Designing an antibody against a clostridial U32 peptidase

A proline sits in a loop just past a helix, amid backbone groups available for hydrogen bonding. It marks our site on a U32 family peptidase from Clostridia, between a hydrophobic patch and several charged residues. Nothing here has been made or tested, so every structure and binding effect is a prediction.

The target sequence is: MEAILVQVNPKEIDFLNKIIEGYDGLAMVTTADAKEGLVEVHVTPDTREEVIRILEDFPVPVKILRR

The starting antibody Fv is: VH: DVQLKQSGPGLVQPSQSLSITCTVSGFSLSDHSVHWVRQSPGKGLEWLGVILLRGIKFYNAAFISRLTISKDNSKSQVFFKMNSLQANDTGIYYCGRDQKNGVIIYWGQGTSVTVSS VL: DIQMTQTTSSLSASLGDRVTISCRASQDADEVVNWYQQKPDGTVKLLIYYADNLASGVPSRFSGSGSGTDYSLTISNLEQEDIATYFCQQNWSFPPTFGGGTKLEIK

This is the structural model for those sequences.
Amino acid sequence: MEAILVQVNPKEIDFLNKIIEGYDGLAMVTTADAKEGLVEVHVTPDTREEVIRILEDFPVPVKILRR
Amino acid sequence: DVQLKQSGPGLVQPSQSLSITCTVSGFSLSDHSVHWVRQSPGKGLEWLGVILLRGIKFYNAAFISRLTISKDNSKSQVFFKMNSLQANDTGIYYCGRDQKNGVIIYWGQGTSVTVSS
Amino acid sequence: DIQMTQTTSSLSASLGDRVTISCRASQDADEVVNWYQQKPDGTVKLLIYYADNLASGVPSRFSGSGSGTDYSLTISNLEQEDIATYFCQQNWSFPPTFGGGTKLEIK
Repeated sequence: MEAILVQVNPKEIDFLNKIIEGYDGLAMVTTADAKEGLVEVHVTPDTREEVIRILEDFPVPVKILRR
Repeated sequence: DVQLKQSGPGLVQPSQSLSITCTVSGFSLSDHSVHWVRQSPGKGLEWLGVILLRGIKFYNAAFISRLTISKDNSKSQVFFKMNSLQANDTGIYYCGRDQKNGVIIYWGQGTSVTVSS
Repeated sequence: DIQMTQTTSSLSASLGDRVTISCRASQDADEVVNWYQQKPDGTVKLLIYYADNLASGVPSRFSGSGSGTDYSLTISNLEQEDIATYFCQQNWSFPPTFGGGTKLEIK
């Protein structure tokens, strides 16, 4: 399983988690640094492209730091 | 060309429901989120909610008890329903396509809604 | 929630003027502030996104600036077609919120 590293408003980490969890089985989320808003989005090769599309159209700002 | 075309009633009686259909073209609802925004007299624009790629919805807390957003990807349609309208719900209602992370670049023409008191 | 305040609800100016419309966020919006134009016929158009980026097809006489809690939209060389209501919007913190609008009129 590979991780996409993203940065969001720290206050929106829980919102990010809820949105990703709503895509049942697509990805898993772990917080890398809560103060800096750093989050790892764990994907498979099969889900990577769809998850990137979701992050790029996310309803709040998401900075993709490492694909 | 990206287009969002809105339908729905312009005059609504108090306590009735408002239904607006936003028909999209030039993009797929499986690829982009759709937002709803209204303008009421004296209040400016208010964000109402969004329906995401796989149909997950988020609503403004002030409207969550009476607002339902849904869609049919195969018909390229997004549906907006708000219950129990009152006079202060009078305004212009818009659908809009997300460009990147909540930036609404393509807007429908708006649906003018008047709630008679 | 982040509240967006446009203290000037109506502004009058002359053709050719330079006009600045202000918007204040109740807390740091991290430059995630957009500006929209609503024409008298109800048509809405994105002008500026993320504080200072000009949207495609928008005339260069429009510009945005700001950081933290203070943001502004500037229109140079005001033209008749710029008669509209202008709204700021933050999207840093869910839910997105709009300012109350500033109606621009020509003297």

Numbering runs sequentially along each chain. HC and LC mark the binder's heavy and light chains, and unmarked residues belong to the target. Each candidate is built on the working design, the best so far, and compared with it.

Initially, HC N101 in CDR-H3 and LC N91 in CDR-L3 hydrogen-bond to the backbone around that proline, P59. CDR-H2 covers F15, I19 and Y23, while HC D31 and HC R54 form salt bridges with R53 and E50.

If HC N101M and LC W92N were made, binding would probably be severely compromised. The asparagine hydrogen-bonds to the backbone of L55, F58 and V60, which methionine's side chain cannot do, and the CDR-L3 tryptophan rests against N9. No reliable bound structure emerges, so we cannot apportion the damage.

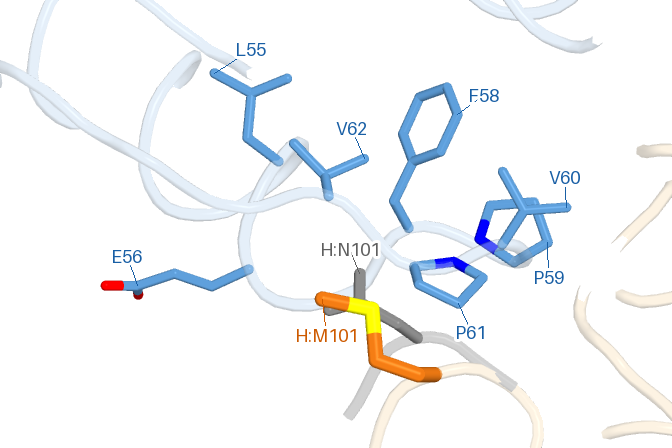
HC N101M beside target L55 to V62, with the old side chain gray, the new one orange and target residues blue. Here and below, any dashes link polar atoms that lie close in one sampled model; only those that persist from model to model count as bonds in the text.

What HC H32K/K100H with LC D30N does to predicted binding is essentially nothing. HC position 32 in CDR-H1 and HC position 100 in CDR-H3 only graze D57 and E56, before and after. LC position 30 in CDR-L1 has no lasting partner either way. These peripheral changes are not kept.

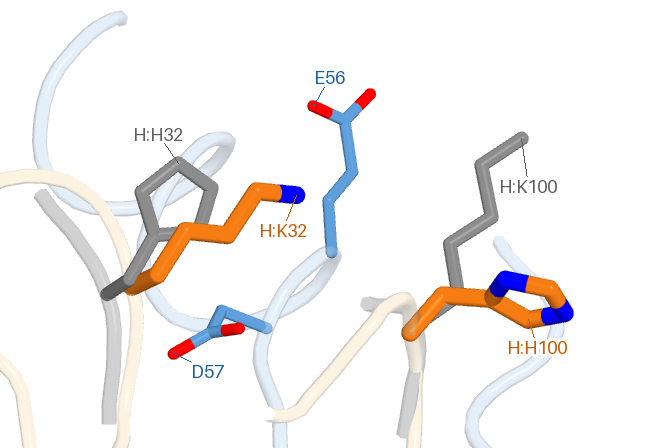
HC K100H and HC H32K with target E56 and D57.

With HC L53I/I56L, the binder is predicted to grip the target better. Both lie in CDR-H2. HC I53 trades contact with I54 for packing and a backbone hydrogen bond to D57, while HC L56 shifts from G22 and Y23 to I19 and Y23. HC N101 loses a backbone bond to F58, but the reshaped hydrophobic pair apparently fits better overall. Both substitutions enter the working design.

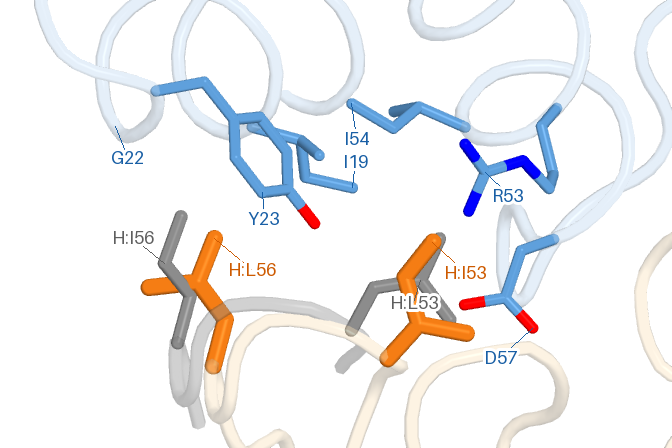
HC L53I/I56L with target I19, G22, Y23, I54 and D57.

It seems from the modelling that HC Q99R binds more strongly than the working design. Neither side chain at this CDR-H3 position keeps steady contact with the target, although HC L52 now packs against D57. The contacts do not really explain the gain, which may be indirect. The arginine is carried forward.

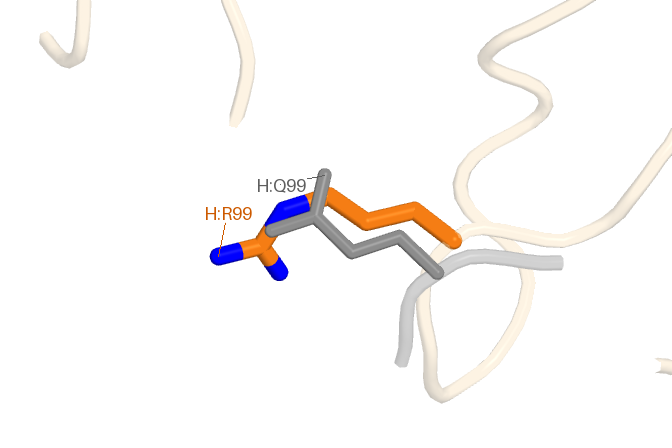
HC Q99R, with no target residue close enough to be drawn.

If HC G102P were made, binding would probably be compromised. This CDR-H3 glycine only brushes F58 and P59, whereas proline presses against P59, V60 and P61. Meanwhile, HC L52 and HC I53 let go of D57. Proline restricts the backbone and lacks an amide hydrogen, so its added packing may cost the loop a favorable shape.

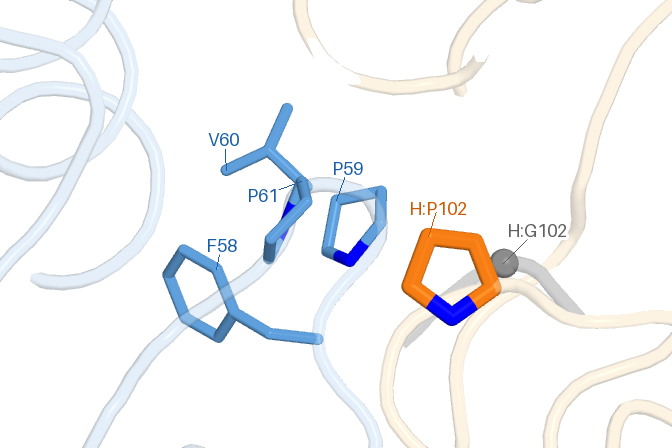
HC G102P with target F58, P59, V60 and P61.

What HC I53W/N101Y does to predicted binding is reduce it. Tryptophan spreads across R53, I54 and D57. Tyrosine reaches the backbone of V62 but gives up asparagine's hydrogen bonds to L55, E56 and V60, and HC S30 loses its bond to R53. Broader packing seems a poor exchange for that polar network.

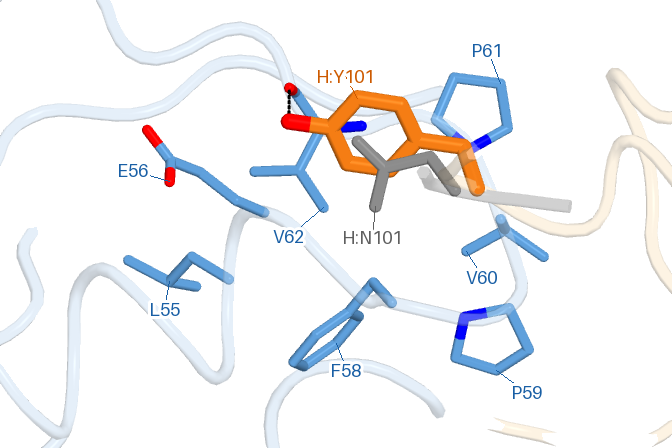
HC N101Y with target L55 to V62.

With HC S30G/R54I and LC N91S, the binder is expected to grip much worse. Glycine in CDR-H1 loses the backbone bond to R53. Isoleucine retains contact with Y23 but cannot form a salt bridge with E50, and the shorter serine no longer bonds to the P59 backbone. Any of these polar losses could contribute.

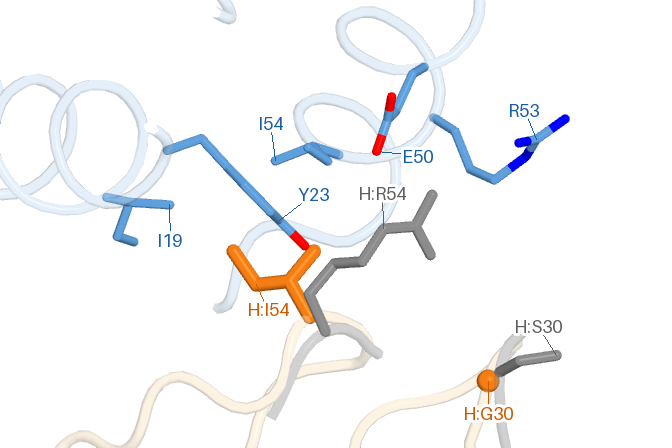
HC R54I and HC S30G with target Y23, E50, R53 and I54.

The variant carrying HC R54Y and LC W92T seems, in the model, to bind less strongly than the working design. Tyrosine lies against Y23, E50 and I54 and hydrogen-bonds to R53, but the E50 salt bridge is gone. Threonine bonds to N9 without tryptophan's packing. Lost charge pairing, lost surface or both may be responsible.

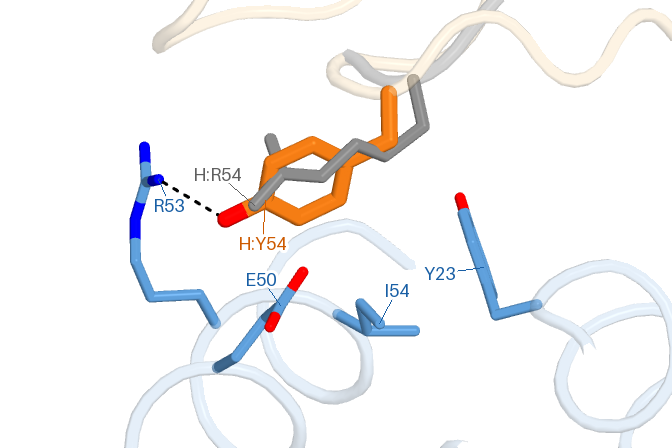
HC R54Y with target Y23, E50, R53 and I54.

If HC I53Y/R54W and LC Y50K were made, binding would probably suffer greatly. Bulky rings replace the residues holding D57 and E50, and lysine replaces a CDR-L2 tyrosine that skims P61. The complex cannot be modelled with confidence, so crowding and the loss of arginine's charge remain guesses.

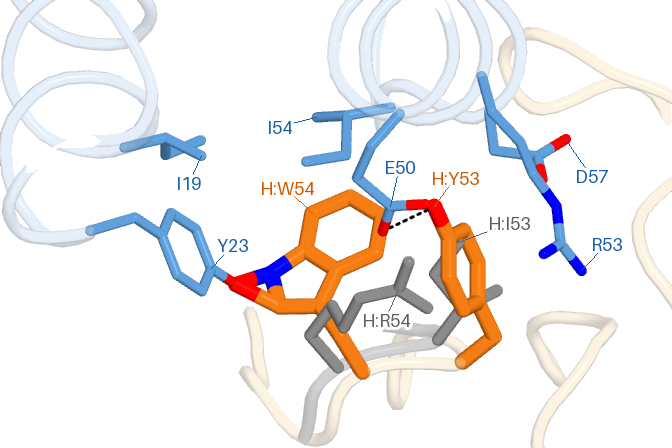
HC R54W and HC I53Y with target Y23, E50, R53, I54 and D57.

What HC L52D does to predicted binding is reduce it sharply. This CDR-H2 leucine packs against D57 and P59, while aspartate abandons both to hydrogen-bond with Y23. The substitution stands alone, so the inference is fairly direct: a negative charge suits neither the nonpolar proline ring nor the acidic D57.

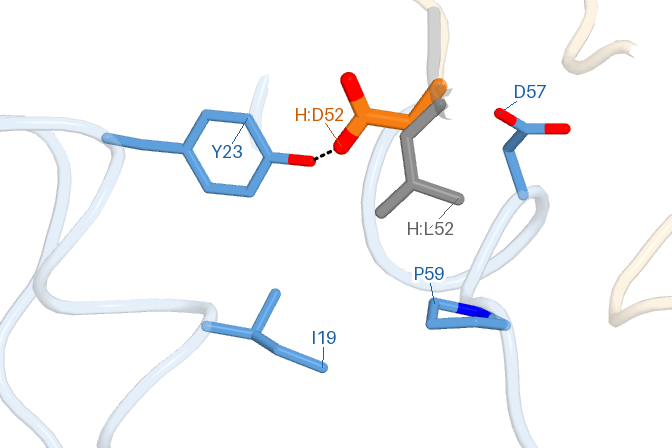
HC L52D with target I19, Y23, D57 and P59.

With HC G102F and LC N91F, the predicted grip is much worse. The new rings settle against P59 and P61, respectively. However, the LC N91 bond to the P59 backbone disappears, and HC N101 loses its hold on V60. Aromatic bulk appears to displace the hydrogen bonding around this loop.

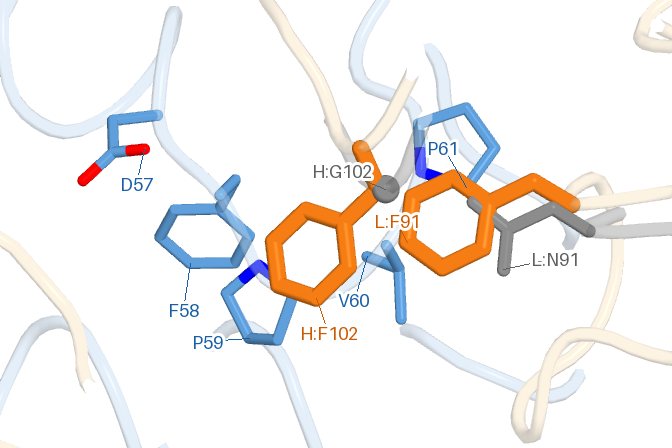
LC N91F and HC G102F with target D57 to P61.

It seems that HC L52M/N101D binds less strongly than the working design, as modelled. Methionine keeps P59 but loses D57. Aspartate merely grazes the loop that asparagine held, and new backbone bonds from HC K100 and HC G102 to F58 do not compensate. Aspartate resembles asparagine in shape but lacks its hydrogen-donating amide, a plausible cause that this pairing cannot isolate.

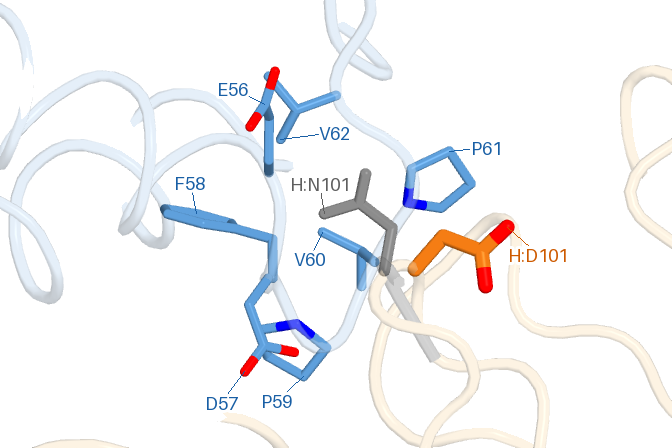
HC N101D with target E56 to V62.

If HC N101F/G102Q were made, binding would probably be badly compromised. Phenylalanine forfeits the asparagine network and hardly reaches E56. Glutamine, unlike the glycine, uses a side chain to engage this stretch, bonding to the backbone of D57 and F58, but LC N91 loses its bond to P59. Moving the amide along by one position apparently cannot replace the original arrangement.

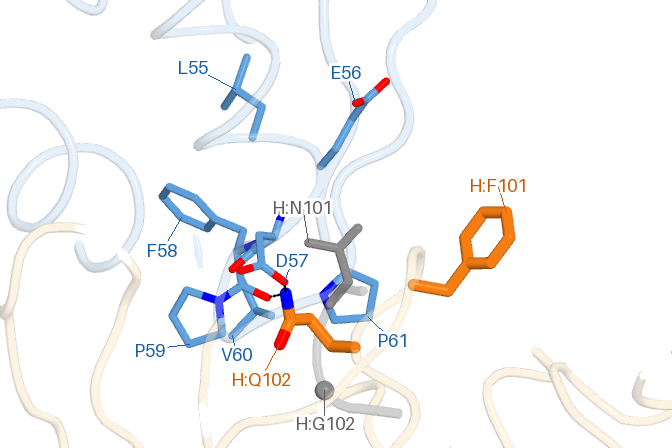
HC N101F/G102Q with target L55 to P61.

What LC N91T does to predicted binding is weaken it. Threonine only brushes P59, V60 and P61, and the hydrogen bond to the P59 backbone is lost. Serine and phenylalanine lost it too, but this isolated substitution best supports the inference that asparagine's reach and amide matter.

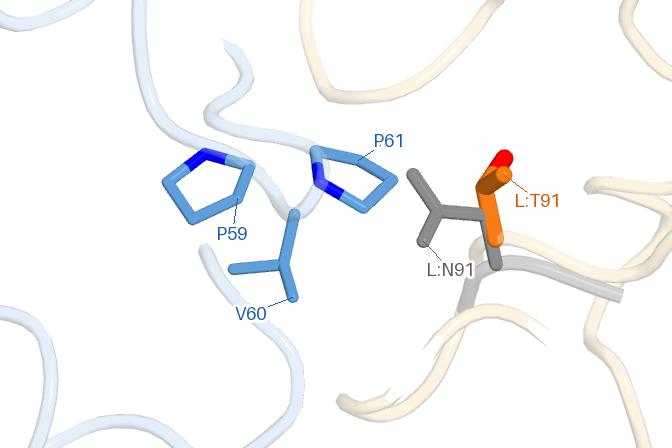
LC N91T with target P59, V60 and P61.

With HC H32Y/L52M and LC F94L, the binder is predicted to grip better. The CDR-L3 leucine keeps phenylalanine's backbone bond to E12 and its packing on F15 and V60, and adds packing on E12 and P59. Methionine touches D57 and F58 instead of D57 and P59, while HC position 32 still has no steady contact. Elsewhere, HC G102 gains a backbone bond to F58 and HC K100 loses a salt bridge to E56. The aliphatic side chains may fit more closely, but the credit is shared, and all three substitutions are kept.

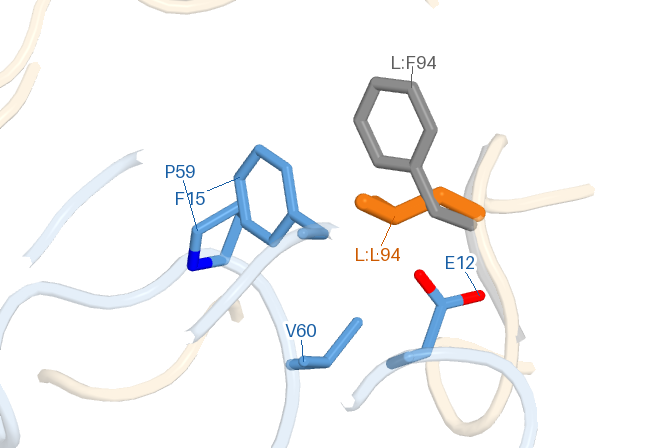
LC F94L with target E12, F15, P59 and V60.

The best design overall carries HC H32Y/L52M/L53I/I56L/Q99R and LC F94L. Its interface is modelled with confidence, and it is predicted to bind far better than the starting antibody.

Its sequence is: VH: DVQLKQSGPGLVQPSQSLSITCTVSGFSLSDYSVHWVRQSPGKGLEWLGVIMIRGLKFYNAAFISRLTISKDNSKSQVFFKMNSLQANDTGIYYCGRDRKNGVIIYWGQGTSVTVSS VL: DIQMTQTTSSLSASLGDRVTISCRASQDADEVVNWYQQKPDGTVKLLIYYADNLASGVPSRFSGSGSGTDYSLTISNLEQEDIATYFCQQNWSLPPTFGGGTKLEIK

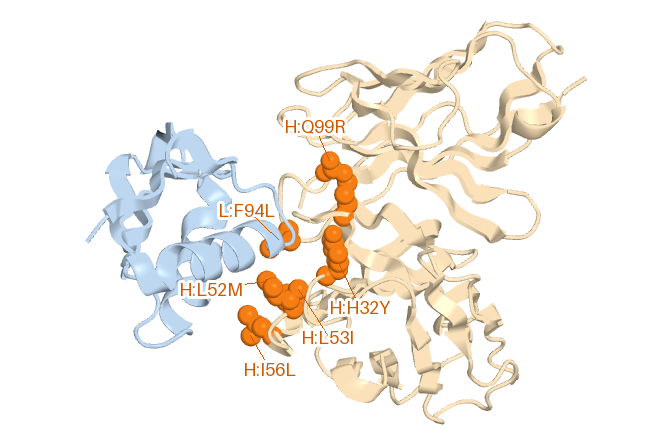
The final complex, with the target pale blue, the binder pale orange and the side chains that differ from the start as orange spheres.

For this target, the predictions favor neutral amides that hydrogen-bond to the backbone around P59: asparagine at HC 101 and LC 91, with glycine at HC 102. Every candidate replacing one of these fares worse, although only LC 91 and HC 102 are changed alone.

Around that center, they favor aliphatic side chains at HC 52, HC 53, HC 56 and LC 94, against F15, I19 and the stretch from D57 to V60. They also favor arginine at HC 99, for unclear reasons. On evidence from combined substitutions, they support keeping HC R54 opposite E50 and LC W92 against N9. They argue against a negative charge at HC 52, and against bulky rings in CDR-H2 or beside the P59 loop that gain packing at the expense of salt bridges and backbone hydrogen bonds.